Client: The target is the bacterial Stage 0 sporulation protein A homolog.

Target sequence: MESIRILMAEDDDVDAMAIQRGFREAKILNEFVRAKDGIEALEIMRGQNGHKTIAPPYVVLLDLNMPRMDGFAFLDELRQDEKLQQMVVFVLTTSKDDEDRMRAYSKCIAGYIVKSEAGKGFANLIAMLDYYWRIVILP

Starting minibinder sequence: NLELVKRLRKNFKDKRKDFFQMLDDYLEKYYPGDKQKRKDMRDGMSRLFDMREKDFEKWLDKLAAQ

Predicted starting complex, target first:
């Protein structure tokens, strides 16, 4: 049984490394594919990036504050794409702004996680979803 | 095979129920003082599972027609 993969759209190298370290420390060893912005993330998801690919099943971890294409613009593109419109996205961001949270949920995210509040619980949430995803997909 | 379709549908609904019980436990543990954040995440997950169930039912319809 193959675990879900994680596409991480995060432009800050320190945050990207910290997120991956947190998963490893929780012993949740899902494969990460890193995109540095929303444009690269879409290219990877559409198989249009010559250097990086990602195969389903996967979920997206999305930072809202990215150069070129911010997280909201990325979500708009994603939800209008017939092949990608059901992709599970968790926002993992520094923003504590309630307006950002409400706006993100209006674009059908699964969860909004403030990085300072993430702790060990977020990795376990992903593992929980991974368990469900594998069982339901494989009837 | 209608019996297979019934089992698959039941399994999907049972697993969805199990997931949401685990999600509610997670939300109480990590967001105990914030009803709005718990509601937002639960509603977000519910919307995504509704979309997935809709596609799953389409797949079951194809299976039943074979």
């Amino acid at each position: 049984m193959e675990s879900i993969r994680i596409l991480m759209a995060e432009d800050d190298d320190v945050d990207a490394m910290a997120i991956q370290r947190g998963f490893r420390e929780a012993k949740i060893l899902n494969e990460f594919v890193r995109a540095k912005d929303g444009i690269e993330a879409l290219e990877i998801m559409r198989g249009q990036n010559g250097h990086k690919t990602i195969a389903p099943p996967y979920v997206v971890l999305l930072d809202l504050n990215m150069p070129r294409m911010d997280g909201f613009a990325f979500l708009d593109e994603l939800r209008q794409d017939e092949k990608l419109q059901q992709m599970v996205v968790f926002v993992l961001t520094t923003s504590k702004d309630d307006e950002d949270r409400m706006r993100a949920y209006s674009k059908c995210i699964a969860g909004y996680i403030v990085k300072s509040e993430a702790g060990k619980g977020f990795a376990n949430l992903i593992a929980m979803l991974d368990y469900y995803w594998r069982i339901v997909i494989l009837p | 095979n209608l019996e297979l379709v019934k089992r698959l549908r039941k399994n999907f609904k049972d697993k969805r129920k199990d997931f949401f019980q685990m999600l509610d436990d997670y939300l109480e543990k990590y967001y105990p003082g914030d009803k709005q954040k718990r509601k937002d995440m639960r509603d977000g997950m519910s919307r995504l599972f509704d979309m997935r169930e809709k596609d799953f039912e389409k797949w079951l319809d194809k299976l039943a027609a074979q």

Consultant: Every structure and binding outcome here is a computed prediction, and none is measured.

Client: The first trial is R16Q, in the binder's first helix, where the arginine only grazes target Y132. What is the predicted consequence for target engagement?

Consultant: Probably no real change. Glutamine grazes Y132 too, which suggests the position contributes little. The starting design remains the template, the best design so far and the one each trial builds on.

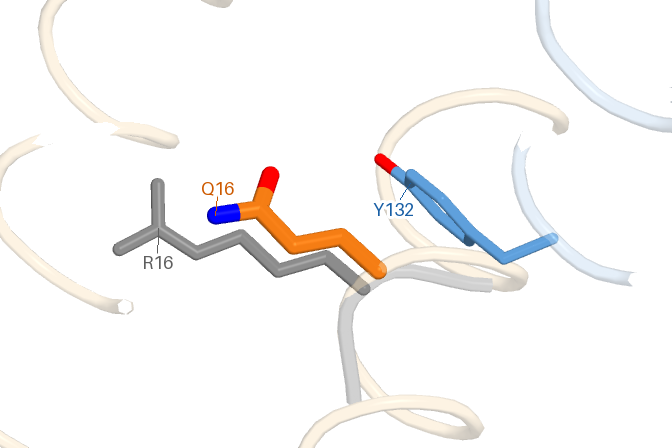
Binder R16Q beside target Y132, with the old side chain gray, the new one orange and target residues blue. Each close-up shows one of several predicted models, with close polar atoms joined by dashes; the text counts only contacts that most of the models share.

Client: Next come F12P in the first helix and K37E and R52I in the second. F12 touches target V136, K37 lies against target R101 and forms a salt bridge with E117, and R52 rests on target W133. Is this variant stronger or weaker than the template?

Consultant: Weaker, by prediction, with no reliable placement on the target. Proline may disturb the helix, and glutamate may repel E117, but the three effects cannot be separated.

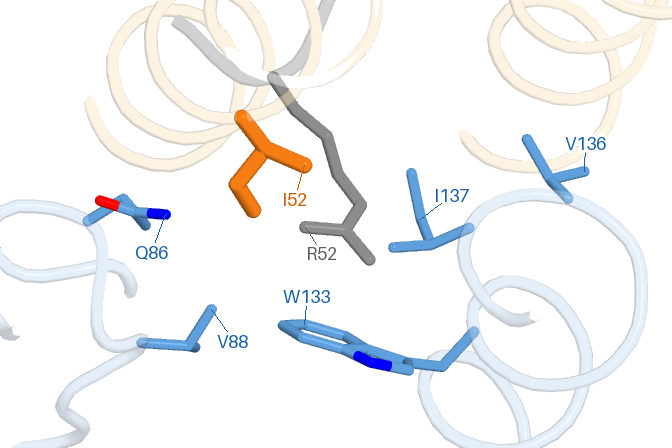
Binder R52I with target Q86, V88, W133, V136 and I137.

Client: In the second helix, Q36 brushes target R101, G44 skims target Y105, I109 and A110, and F49 sits against target L129 and Y132. Should the combination of Q36W, G44Y and F49W be avoided?

Consultant: Yes, predicted binding drops sharply, and no dependable complex emerges. All three mutations add bulk, so crowding is plausible, though this trial cannot say where.

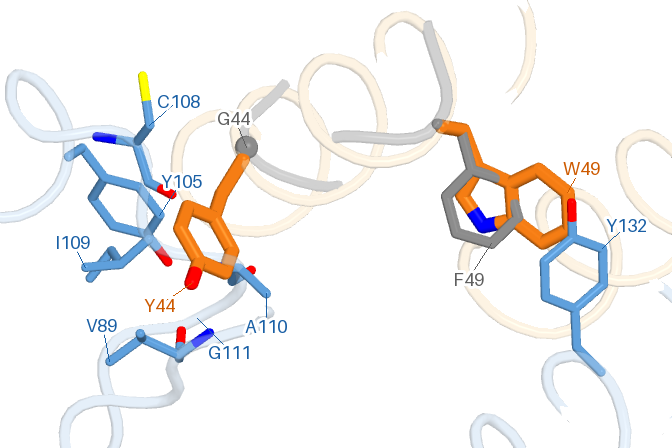
Binder G44Y and F49W, laid onto the earlier design's pose, near target Y105, I109, A110 and Y132.

Client: M45, in the second helix, contacts target F90 and A110. What would M45Y do to engagement?

Consultant: Probably weaken it greatly. The binder's position becomes uncertain, so there are no new contacts to interpret. Perhaps this nonpolar patch buries the tyrosine hydroxyl without offering it a hydrogen-bond partner.

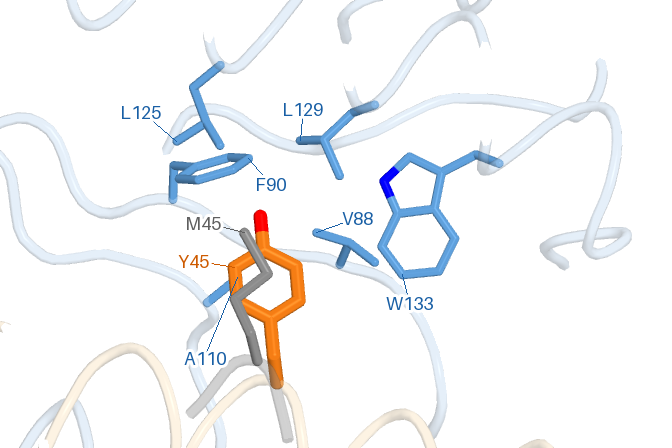
Binder M45Y among target V88, F90, A110 and L129.

Client: One helical turn away, M41 lies against target G111. Does M41T make a stronger or weaker binder?

Consultant: Far weaker in the prediction, with no trustworthy binding arrangement. Glycine has no side chain, so a long residue can lie close over G111. Threonine, short and partly polar, probably cannot cover that surface.

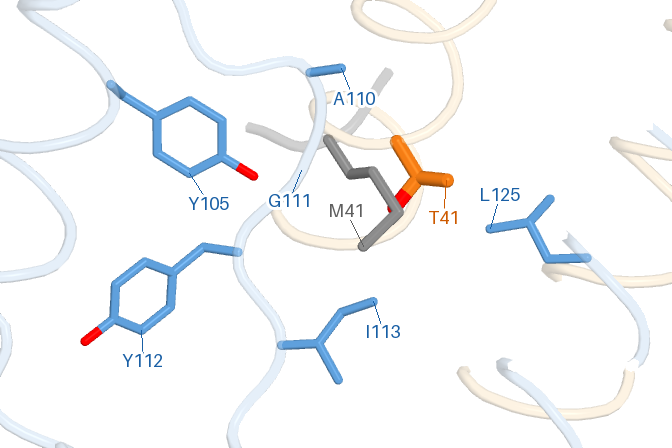
Binder M41T near target A110, G111, I113 and L125.

Client: F19, in the first helix, touches target M128, L129 and Y132. F49 shares the last two, and M51 meets target Q86. Should I avoid making F19M, F49M and M51Q together?

Consultant: Yes, binding is expected to drop, and the complex is no longer modelled with confidence. Removing two aromatic rings from the target's hydrophobic helix may be the cost, but no single mutation can be blamed.

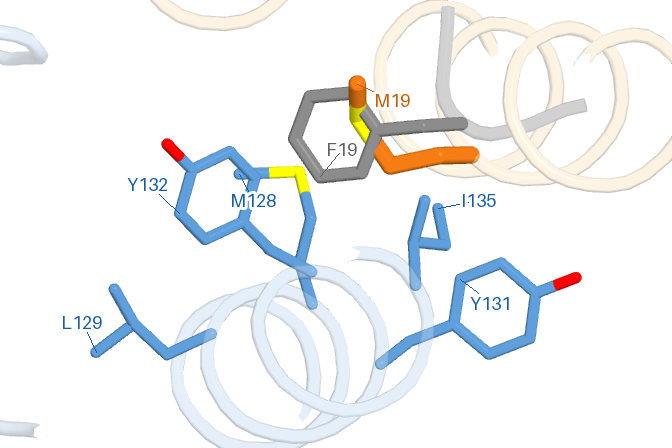
Binder F19M with target M128, L129, Y131 and Y132.

Client: D55, in the second helix, hydrogen-bonds to target Q86. How is D55L predicted to affect engagement?

Consultant: Probably very little. Leucine rests against Q86 without the hydrogen bond, while binder Y26 gains one to the backbone of target G121. The aspartate's bond seems dispensable, but the template stays as it is.

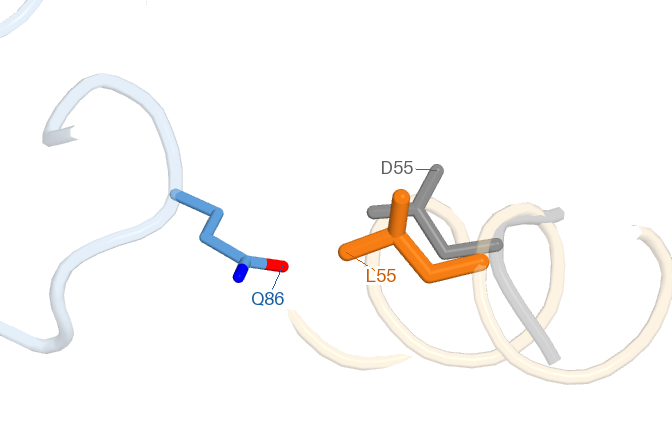
Binder D55L beside target Q86.

Client: Back at M41, which covers target G111, is M41G stronger or weaker than the template?

Consultant: Much weaker, as computed, and without a credible docked position. Glycine removes the side chain and tends to loosen helices. Taken with the threonine result, this suggests position 41 needs nonpolar bulk.

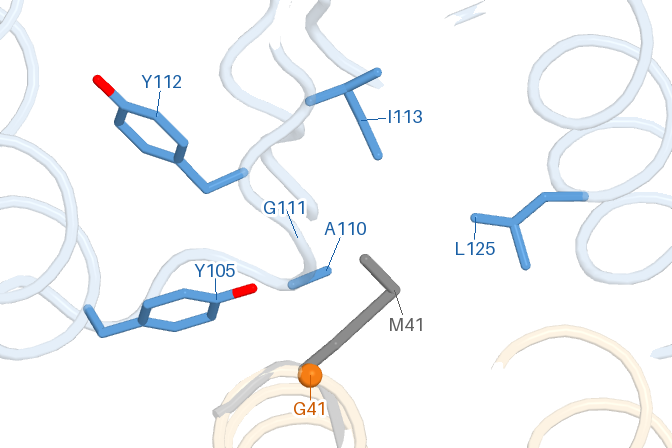
Binder M41G, laid onto the earlier design's pose, near target G111, I113 and L125.

Client: Binder Q36 makes only glancing contact with target R101. Should Q36K be avoided?

Consultant: Not necessarily; it is predicted to be neutral, and it isn't kept. Lysine lies against R101, bringing two positive charges close. The added contact may offset the repulsion, or water may screen it.

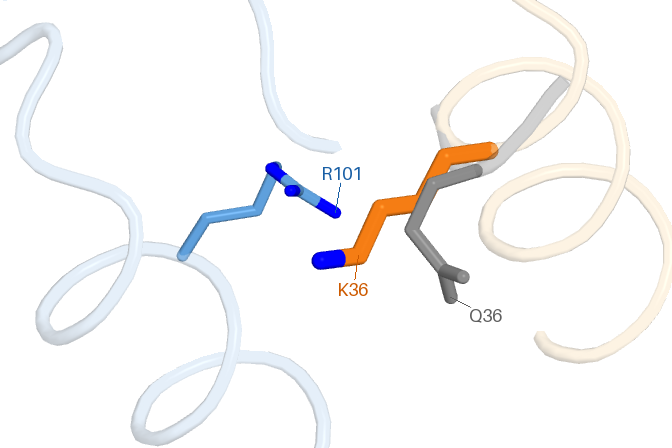
Binder Q36K beside target R101.

Client: Binder M45 still sits against target F90 and A110. What consequence do you expect from M45W?

Consultant: Probably stronger engagement, and this becomes the template. Tryptophan contacts target V88, A110, L129 and Y132 and hydrogen-bonds to the A110 backbone. Its broad ring and NH group may suit the pocket in a way tyrosine's shape and hydroxyl do not. Elsewhere, binder D18 gains contact and a hydrogen bond with target Y131, F12 shifts from target V136 to I135, and F19 loses target L129.

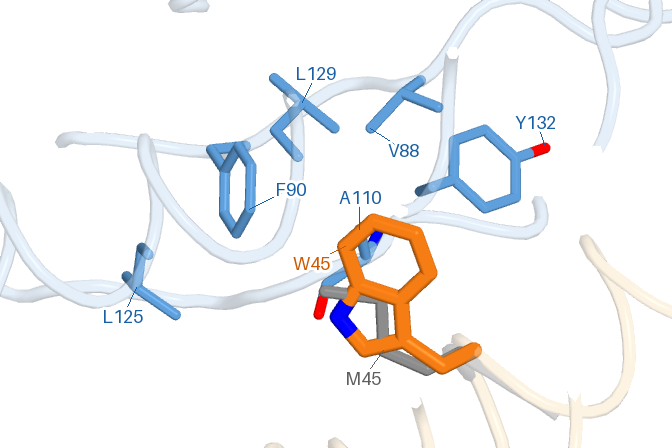
Binder M45W among target V88, F90, A110, L129 and Y132.

Client: Its neighbor G44 lightly touches target Y105 and I109. Is G44N stronger or weaker than the new template?

Consultant: Predicted to be far weaker, with no convincing fit to the target. The helix probably runs too close to the target here to admit asparagine, which could also apply to tyrosine in the earlier combination.

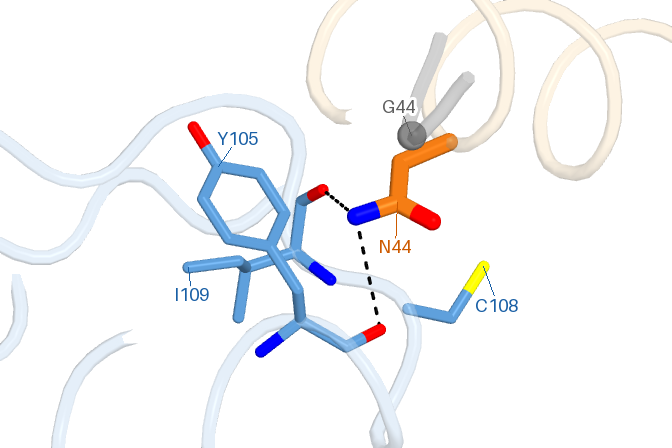
Binder G44N near target Y105, C108 and I109.

Client: Should M41W be avoided, given that the methionine rests on target G111?

Consultant: No, it greatly boosts predicted binding and joins M45W in the template. Tryptophan keeps the G111 contact and also reaches target F90, I113 and L125. It appears to fill a hydrophobic hollow that methionine only partly occupies, and that threonine or glycine would leave open.

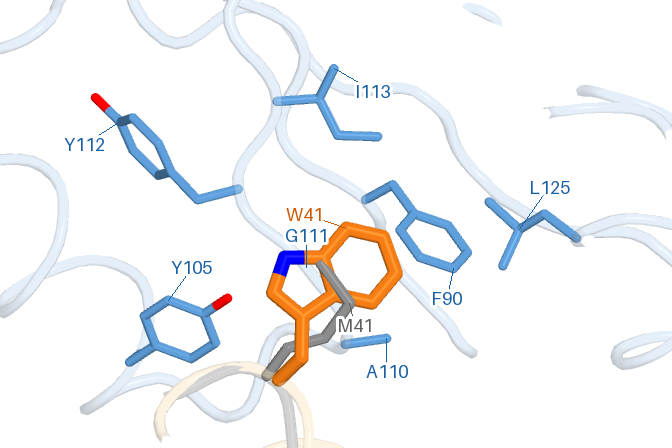
Binder M41W with target F90, G111, I113 and L125.

Client: Binder F12 now leans on target I135. What is the prediction for F12Y?

Consultant: Probably no change in engagement, so phenylalanine stays. Tyrosine touches the same residue, suggesting that the ring makes the contact and the hydroxyl adds little.

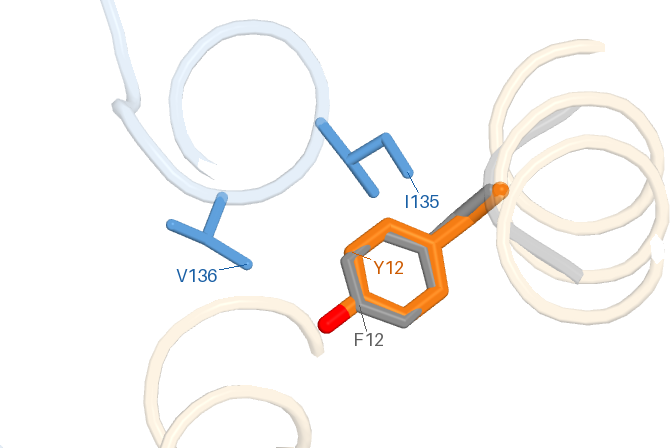
Binder F12Y beside target I135 and V136.

Client: Binder F49 now contacts target Y132, I135 and V136. Is the F49Y variant a stronger or weaker binder?

Consultant: Weaker, as modelled. Tyrosine keeps only Y132. Binder R52 loses its contact and hydrogen bond with target Q86 and gains contact with Y132, while binder M51 picks up target C108. The hydroxyl probably fits poorly in these nonpolar surroundings, shifting the ring away from I135 and V136.

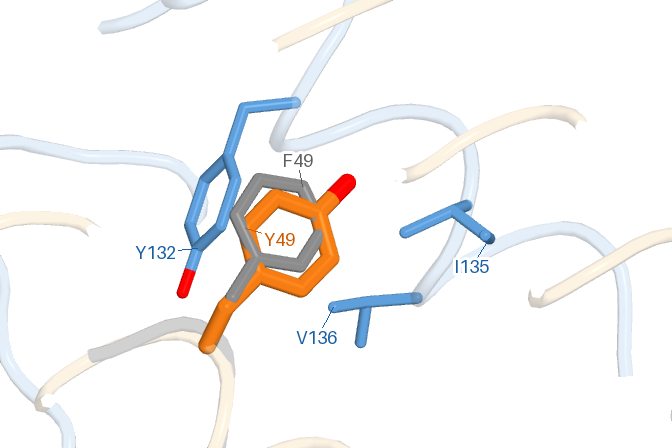
Binder F49Y with target Y132, I135 and V136.

Client: In the first helix, N11 has no consistent target contact and K15 touches target I135. In the second, F56 just reaches target L138. Should the set N11R, K15G and F56H be avoided?

Consultant: No, it improves computed binding, and all three enter the template. R11 hydrogen-bonds to the backbone of target R134, G15 only skims target Y131 and I135, and H56 settles against L138. Binder F12 also regains target V136. These added contacts may explain the gain, but no mutation can be credited alone.

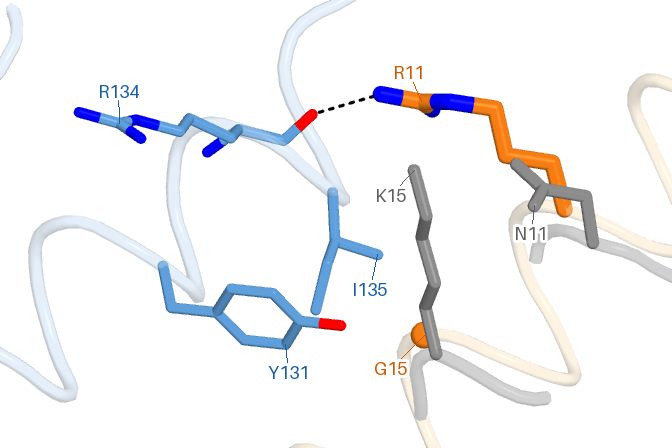
Binder K15G and N11R near target Y131, R134 and I135.

Client: D40, in the second helix, forms a salt bridge with target R101 and touches Y105. How would D40H change engagement?

Consultant: Probably hardly at all, and it is not adopted. Histidine instead hydrogen-bonds to target R103 and lies against R103 and Y112. One set of interactions seems to replace another of similar worth.

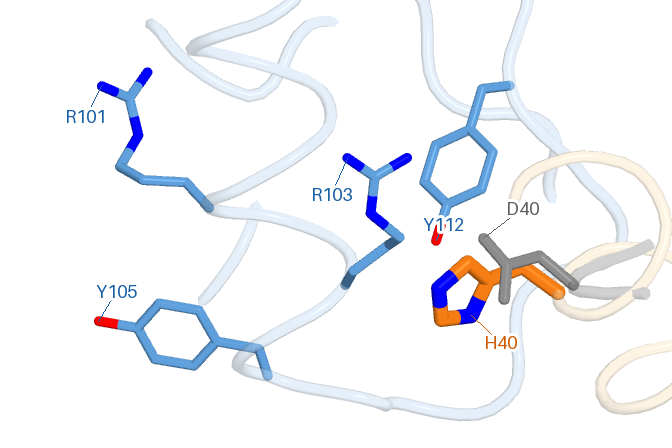
Binder D40H among target R101, R103, Y105 and Y112.

Client: W59, late in the second helix, rests on target loop residues L138 and P139. Is W59Y stronger or weaker?

Consultant: Neither; it is predicted to be about on par, so tryptophan remains. Tyrosine keeps both contacts, and a smaller aromatic ring seems sufficient here.

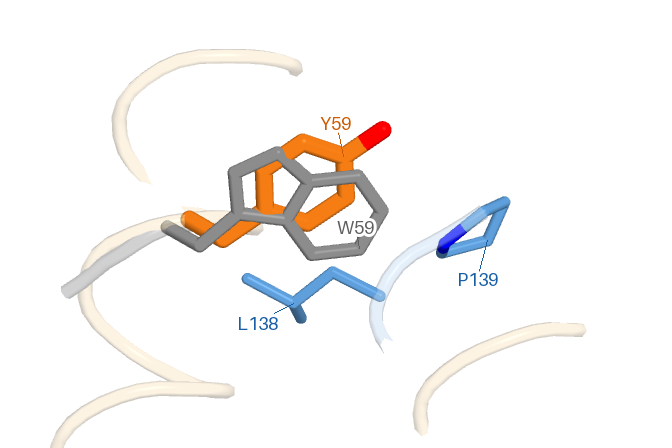
Binder W59Y beside target L138 and P139.

Client: Y26, in the first helix, spans target G121, N124, L125 and M128. Is Y26L one to avoid?

Consultant: Yes, expected binding falls steeply. Leucine retains N124, L125 and M128 but loses G121. The longer, flat tyrosine may be needed to bridge the target's helix and adjoining loop, though that lost contact hardly explains so large a drop.

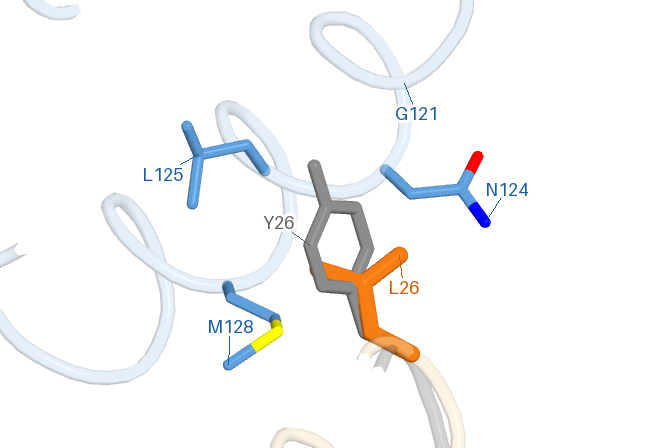
Binder Y26L with target G121, N124, L125 and M128.

Client: Binder G44 still only brushes target Y105 and I109. What does G44A mean for engagement?

Consultant: Probably no change, so the template keeps glycine. Alanine tucks against target Y105 and A110, while binder M51 loses its backbone hydrogen bond to target Q86. There seems to be room for a methyl group, though not for asparagine.

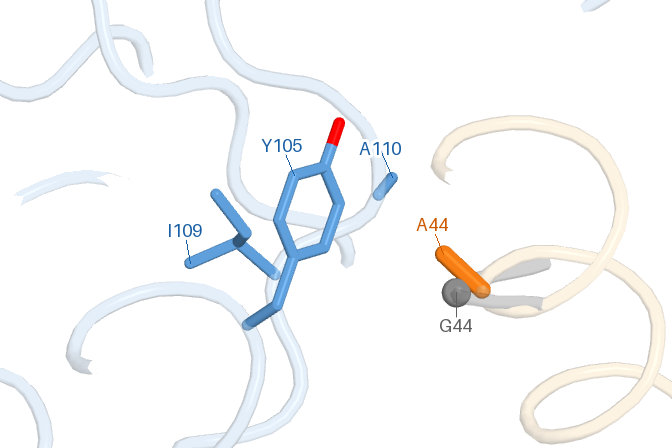
Binder G44A near target Y105, I109 and A110.

Client: Which design comes out best overall?

Consultant: The one carrying N11R, K15G, M41W, M45W and F56H. It is predicted to bind far better than the start, and its interface is modelled with confidence.

Final sequence: NLELVKRLRKRFKDGRKDFFQMLDDYLEKYYPGDKQKRKDWRDGWSRLFDMREKDHEKWLDKLAAQ

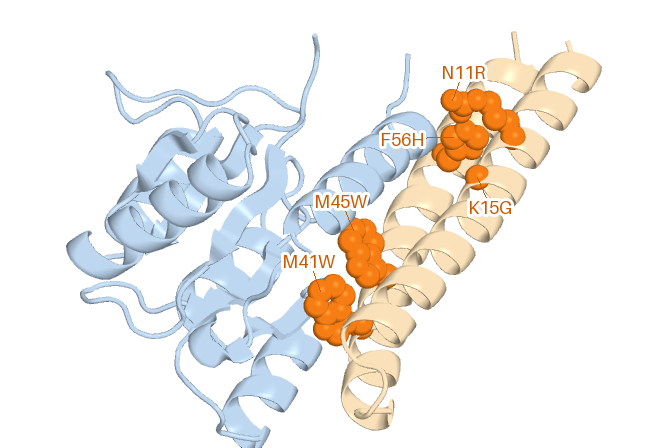
The whole final complex, with the target pale blue, the binder pale orange and side chains that differ from the start as orange spheres.

Client: So what does this target want from a binder?

Consultant: The predictions chiefly favor large hydrophobic rings at binder positions 41 and 45, on one face of the second helix. W41 covers target F90, G111, I113 and L125, while W45 fills the adjoining space by V88, L129 and Y132 and bonds to the A110 backbone. They also favor tyrosine at 26, reaching target G121, and phenylalanine at 49, against target Y132, I135 and V136. Binder F19, M22 and L23 add nonpolar cover over target M128, though none is tested alone.

Around that core, binder K37 and D40 form salt bridges with target E117 and R101, and R11, D18 and R52 supply hydrogen bonds. R11, G15 and H56 are supported only as a group. Positions 12, 16, 36, 40, 55 and 59 each tolerate a substitution with little predicted effect.

The predictions argue against shrinking position 41, putting leucine at 26, or placing tyrosine at 45 or 49. At 44, where the helix appears to run close to the target, they favor nothing larger than glycine or alanine.